Nanobody mutations against nitrogen regulatory protein P-II 1

The target is nitrogen regulatory protein P-II 1 from Aeriscardovia aeriphila.

Target sequence: MKIVTAVIKPECLDACKTALAQAGVRGMTLTSVSGFGQEVGHSEVYRGARYNSDLITRVRIDVVSADEDADTLVNVLVEAAKTGNDGDGFIWVAPLDRVVRINTGDENEAAL

Starting nanobody, numbered sequentially along the chain: QVQLVESGGGLVQAGGSLRLSCAASRRILLIILMAWFRQAPGKEREFVAKIEWRDGTTTYGDSVKGRFTISRDNAEYLVYLQMDSLKPEDTAVYYCAALQKYYSRGRAELKAYWGQGTQVTVSS

All structures and outcomes here are computed predictions, not assay measurements.

Round 1. The starting binder receives I28→G in CDR1, with Y103→V and R105→Y in CDR3. I28 grazes target A23, Y103 packs and hydrogen-bonds against target T72 and N75, and R105 makes a backbone hydrogen bond to target D71. The predicted effect on binding is strongly unfavorable. The variant has no reliable docked position, and the loss cannot be assigned to any one mutation.

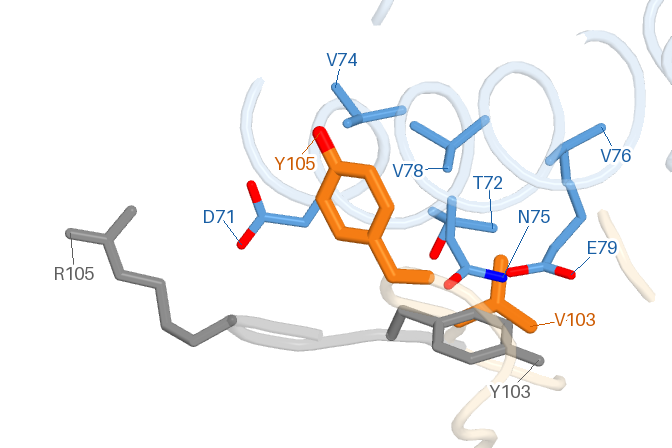
Y103→V and R105→Y laid onto the starting pose near target D71, T72 and N75, with old side chains gray, new ones orange and target residues blue. Only one of the repeated predictions is pictured each time, with dashes for its possible hydrogen bonds; some don't hold up in repeat predictions, and the text doesn't count them.

Round 2. R27→K, L30→E and Y103→W are applied to the starting binder. R27 lies against the like-charged target R26. L30 packs on target A23 and T72 and shares a backbone hydrogen bond with A23, while Y103 rests on target T72 and N75. Prediction places the variant far below the starting design, with no dependable pose. Glutamate may be unwelcome at a packing position, but its effect is not isolated.

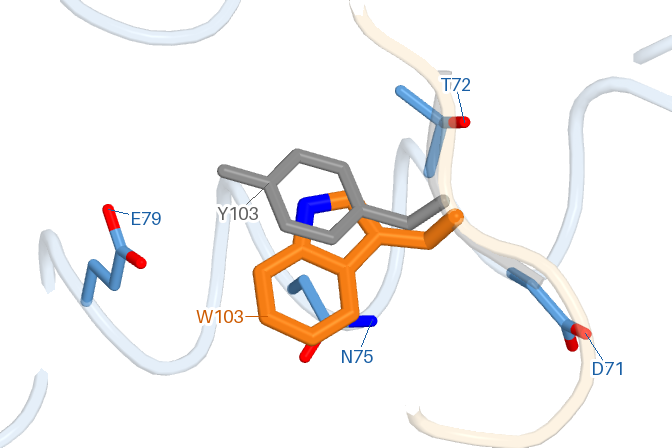
Y103→W beside target D71, T72, N75 and E79.

Round 3. The starting binder receives R27→A, Q100→R and R105→G. R27 sits against target R26, Q100 in CDR3 brushes target D69, and R105 bonds through its backbone to target D71. The binder's modelled hold on the target is stronger, and this variant becomes the current lead. A27 only skims target G24, R100 forms a salt bridge with D69, and G105 retains the backbone bond. Relief of charge repulsion and the new ion pair are both plausible contributors, though neither is tested alone.

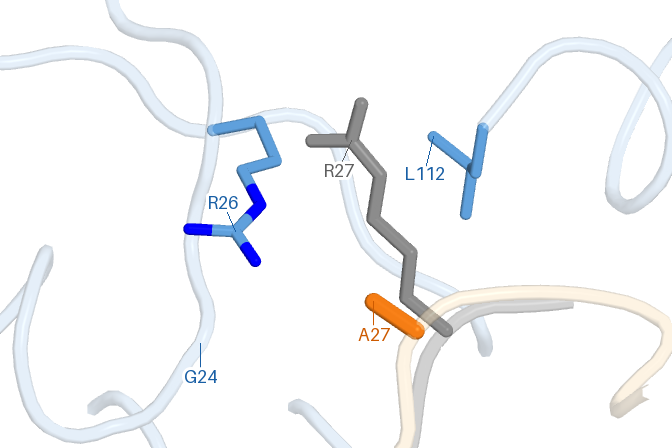
R27→A near target G24, R26 and L112.

Round 4. Y103→I replaces a ring that packs on D71, T72 and N75 of a target helix, at a position whose backbone bonds to T72. The binder with isoleucine is predicted to underperform the current lead. I103 keeps these contacts, while binder R26 gains packing on target L112 and binder L30 loses packing on target V76. These shifts offer no clear explanation, though a broad ring may cover the helix better than a branched chain.

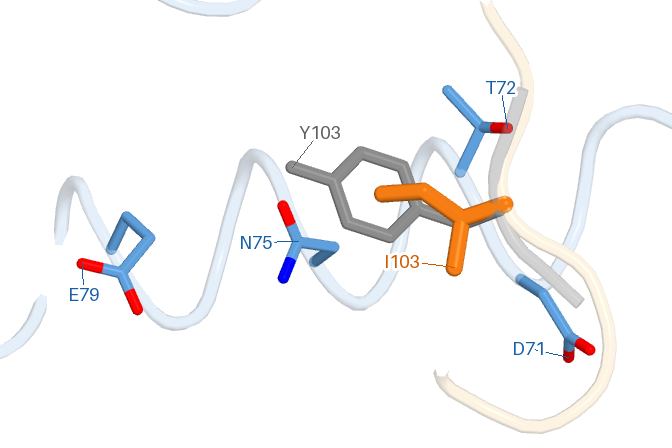
Y103→I against target D71, T72 and N75.

Round 5. L30→R is combined with G105→T and Y113→T in CDR3. In the current lead, L30 packs on target A23, T72 and V76, G105 has its backbone bond to target D71, and Y113 hydrogen-bonds to target E68. Predicted affinity is greatly reduced, and the complex cannot be modelled with confidence. Putting a charge on a largely nonpolar patch is one possible cause, but either threonine could also contribute.

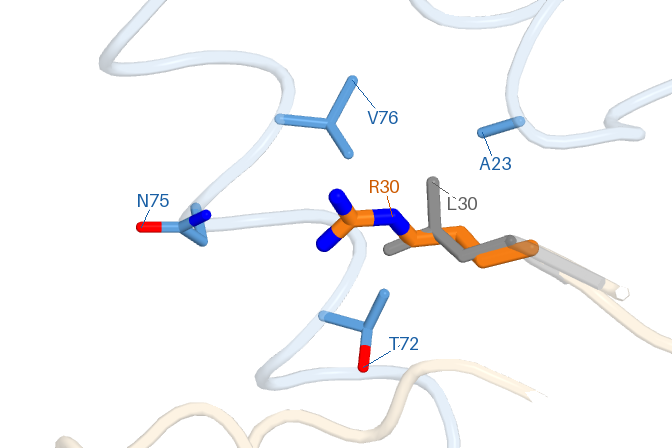
L30→R beside target A23, T72, N75 and V76.

Round 6. R100→T, Y103→W and G105→N all fall in CDR3. The original residues supply, respectively, the salt bridge to target D69, packing along the target helix and the backbone bond to target D71. This variant is expected to be a much weaker binder than the current lead. No trustworthy pose emerges. Threonine cannot preserve the ion pair, but its share of the loss is unknown.

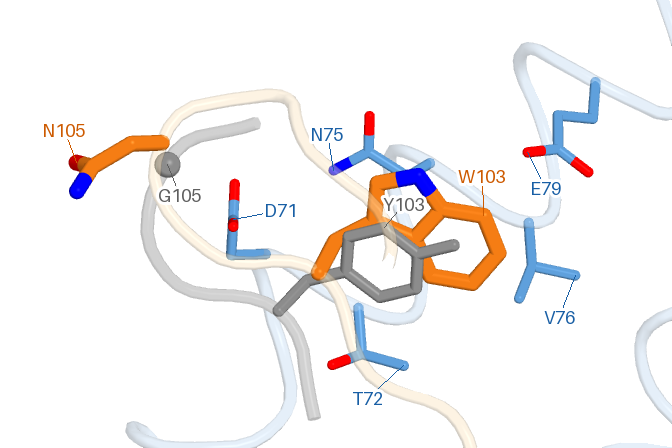
Y103→W and G105→N near target D71, T72, N75 and V76.

Round 7. R26→K, A27→D and Y103→Q are made together. Binder R26, in CDR1, forms salt bridges with target E68, D69 and E109, A27 lightly contacts target G24, and Y103 covers target D71, T72 and N75. The computed effect is highly unfavorable for binding, and the binder's placement is uncertain. An added aspartate near an acidic surface and removal of the ring are both candidates that this round cannot separate.

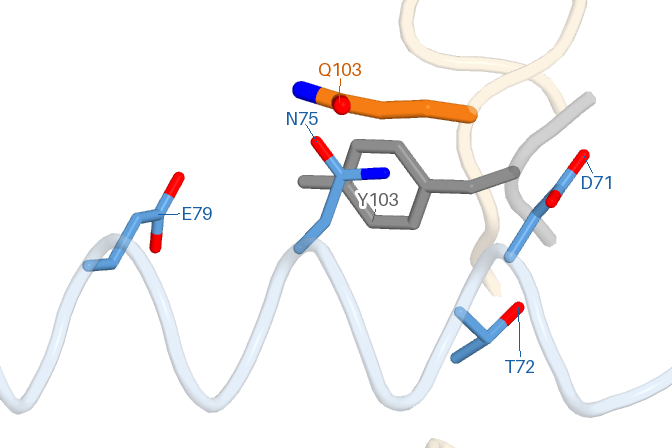
Y103→Q laid onto the current lead's pose, with target D71, T72, N75 and E79.

Round 8. Y102→R changes a CDR3 residue that makes only glancing contact with target T72. Modelling ranks the variant above the current lead, which it replaces. R102 forms a salt bridge with target E68. The likely benefit is that a little-used position now brings positive charge to an acidic part of the target.

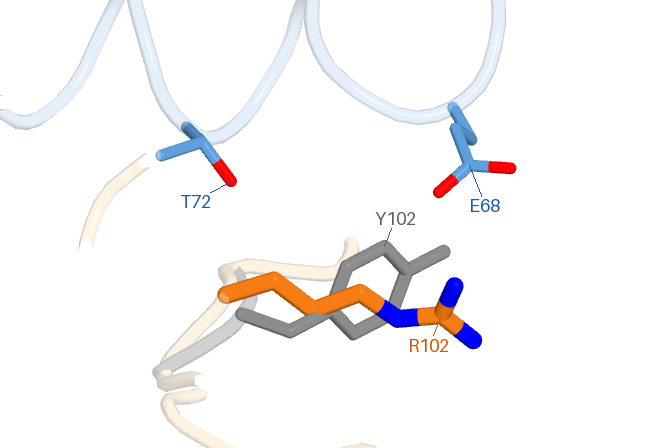
Y102→R beside target E68 and T72.

Round 9. R26→S replaces the binder arginine that pairs with target E68, D69 and E109 and also packs on E109. The predicted hold on the target is weaker, so the current lead stands. S26 just reaches E109, and a salt bridge between binder R100 and target E68 also disappears. Serine is probably too short to engage the target residues surrounding this position.

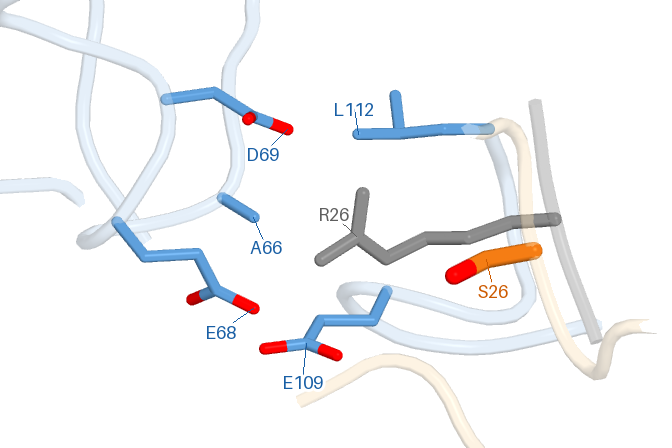
R26→S among target A66, E68, D69, E109 and L112.

Round 10. L30→D replaces the leucine that packs on target A23 and T72 and bonds backbone to backbone with A23. The binder with aspartate is predicted to fall far short of the current lead. The backbone bond survives, but the packing is gone, and neighboring binder L29 loses its packing on target G24 and V25. A carboxylate is costly to strip of water and probably suits this patch poorly, loosening the adjacent part of CDR1 too.

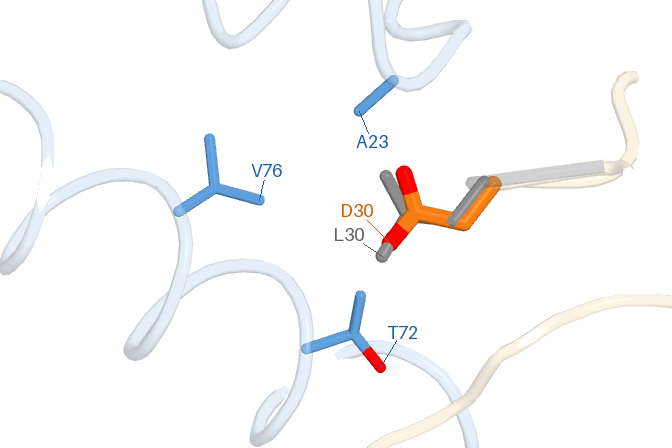
L30→D near target A23, T72 and V76.

Round 11. R26→Y exchanges the binder arginine that forms salt bridges with target E68, D69 and E109. Computed affinity is improved, and the variant becomes the current lead. Y26 packs on target A66, E109 and L112 and hydrogen-bonds to E68 and E109. The binder R100 bridge to E68 is lost here too, so it appears dispensable. Tyrosine likely succeeds by adding nonpolar contact while still offering the glutamates a polar partner, which makes positive charge optional at this position.

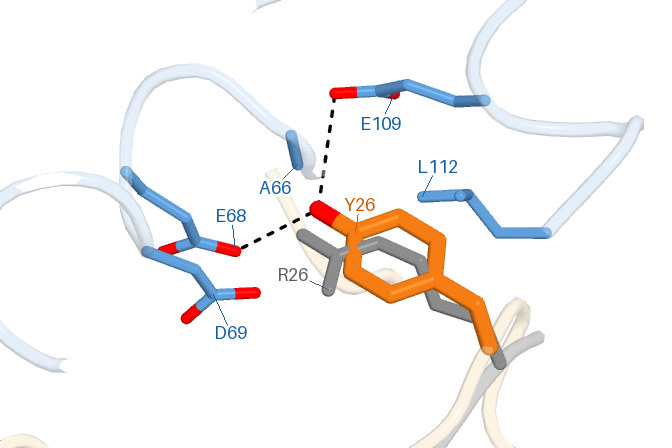
R26→Y among target A66, E68, D69, E109 and L112.

Round 12. L29→F alters a CDR1 residue nestled against target G24, V25, D69 and L73. The phenylalanine variant is predicted to be a far weaker binder than the current lead. F29 packs on the same residues, and binder L30 adds contact with target V76, so the contacts do not account for the drop. The recess between target loop and helix may fit leucine but not a larger, rigid ring.

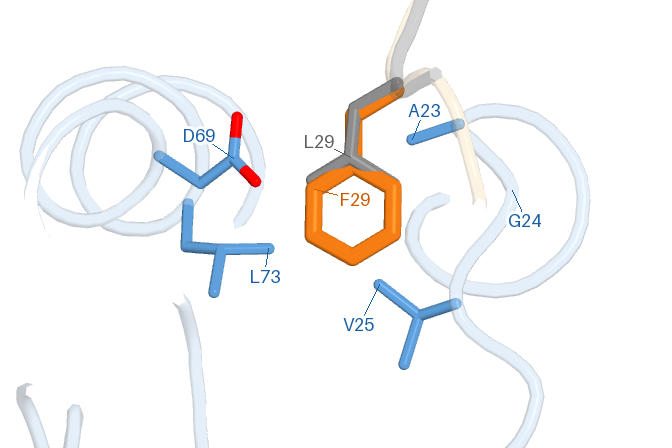
L29→F against target G24, V25, D69 and L73.

Round 13. Y26→R, L30→G and I31→L all lie in CDR1. Y26 engages target A66, E68, E109 and L112, L30 rests on target A23 and T72, and I31 has no consistent target contact. The modelled effect on binding is very unfavorable, and no convincing pose is found. Restoring arginine undoes the gain of round 11, but earlier leads dock with that residue. This suggests a further cost from losing the L30 side chain or altering I31.

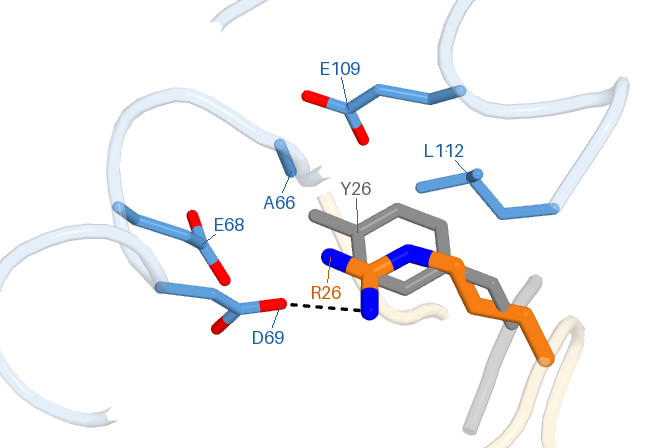
Y26→R near target A66, E68, D69, E109 and L112.

Round 14. Y103→G removes the side chain at a position that packs on target D71, T72 and N75 and hydrogen-bonds to T72 and N75. Prediction puts this variant far below the current lead. G103 retains only faint contact with N75. Binder R100 gains a hydrogen bond to T72, but R102 loses its bridge to target E68 and G105 its bond to D71. The tyrosine probably both covers the helix and steadies the surrounding CDR3 loop.

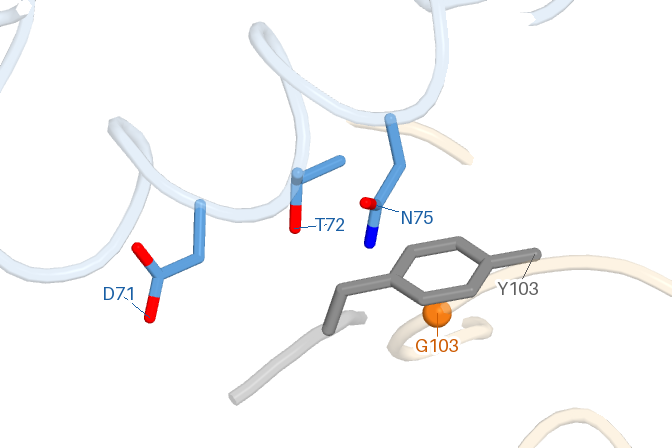
Y103→G beside target D71, T72 and N75.

Round 15. R102→K replaces the binder arginine paired with target E68. The computed hold on the target is essentially unchanged, and the current lead is retained. K102 only brushes E68 and T72, while binder R100 gains a hydrogen bond to target T72. The specific salt bridge therefore seems inessential. Positive charge nearby may suffice, or the new bond may compensate.

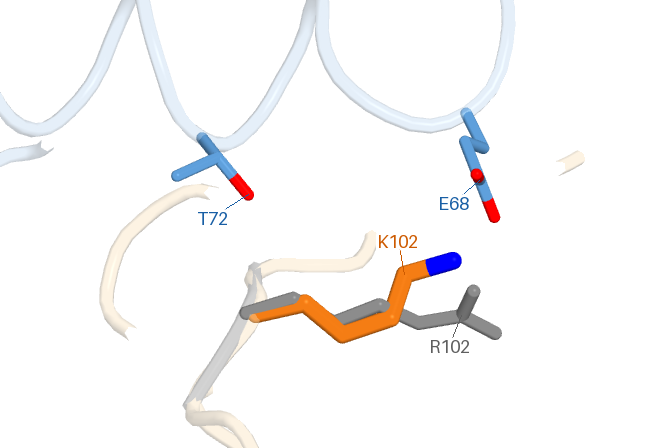
R102→K beside target E68 and T72.

Round 16. Y103→D substitutes the tyrosine that lies along target D71, T72 and N75. The binder with aspartate is expected to underperform the current lead. D103 preserves the packing partners and the hydrogen bonds to T72 and N75, so the contacts alone do not explain the result. As with isoleucine, less of the helix may be covered, and the carboxylate may additionally repel target D71.

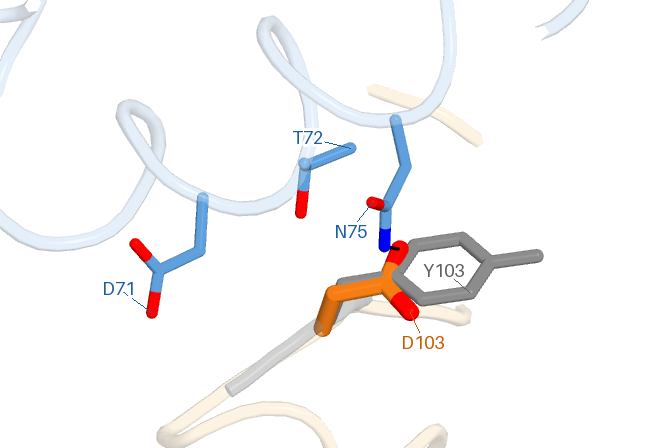
Y103→D against target D71, T72 and N75.

Round 17. S104→N changes a CDR3 residue in marginal contact with target D71. Predicted affinity is about the same, and the mutation is not carried forward. N104 remains marginal, while a hydrogen bond to target N75 is lost from binder Y103 and gained by the backbone of binder G105. This side chain probably contributes little to the interface.

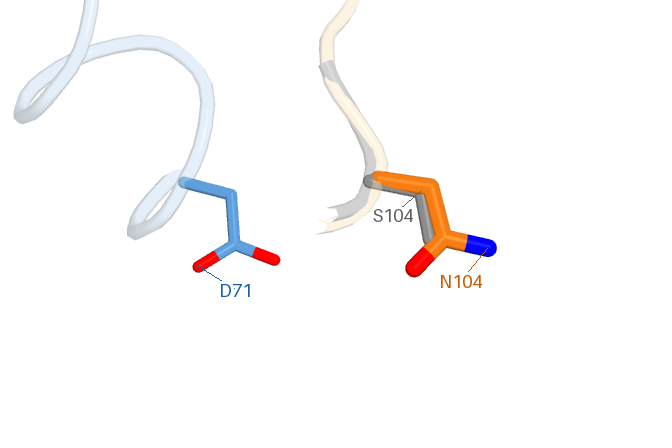
S104→N beside target D71.

The best design overall is the lead from round 11, carrying R26→Y, R27→A, Q100→R, Y102→R and R105→G. Its interface is modelled with confidence, and it is predicted to bind far better than the starting nanobody.

Final sequence: QVQLVESGGGLVQAGGSLRLSCAASYAILLIILMAWFRQAPGKEREFVAKIEWRDGTTTYGDSVKGRFTISRDNAEYLVYLQMDSLKPEDTAVYYCAALRKRYSGGRAELKAYWGQGTQVTVSS

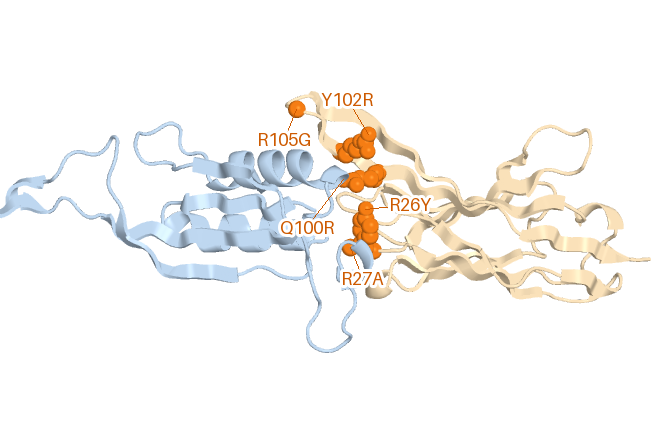
The final complex, with the target pale blue, the binder pale orange and side chains that differ from the start as orange spheres.

Against this target, the predictions favor close packing from CDR1 and CDR3, supported by positive charge near target E68 and D69. Binder position 26 prefers tyrosine, which reaches target A66 and L112 while bonding to the glutamates. Leucines at binder 29 and 30 suit the surface from target A23 to V25 and the nearby T72 and L73. At binder 103, tyrosine covers the target helix at D71, T72 and N75 better than any replacement tried alone.

Arginine or lysine serves at binder 102. Arginine at 100, alanine at 27 and glycine at 105 are favored as a set, while 104 accepts serine or asparagine. The binder's Q1, V2 and Y113 also contact target E68, although their importance is not tested individually. The predictions argue against a short side chain such as serine at 26, phenylalanine at 29, aspartate at 30, and trading the ring at 103 for a smaller or acidic residue.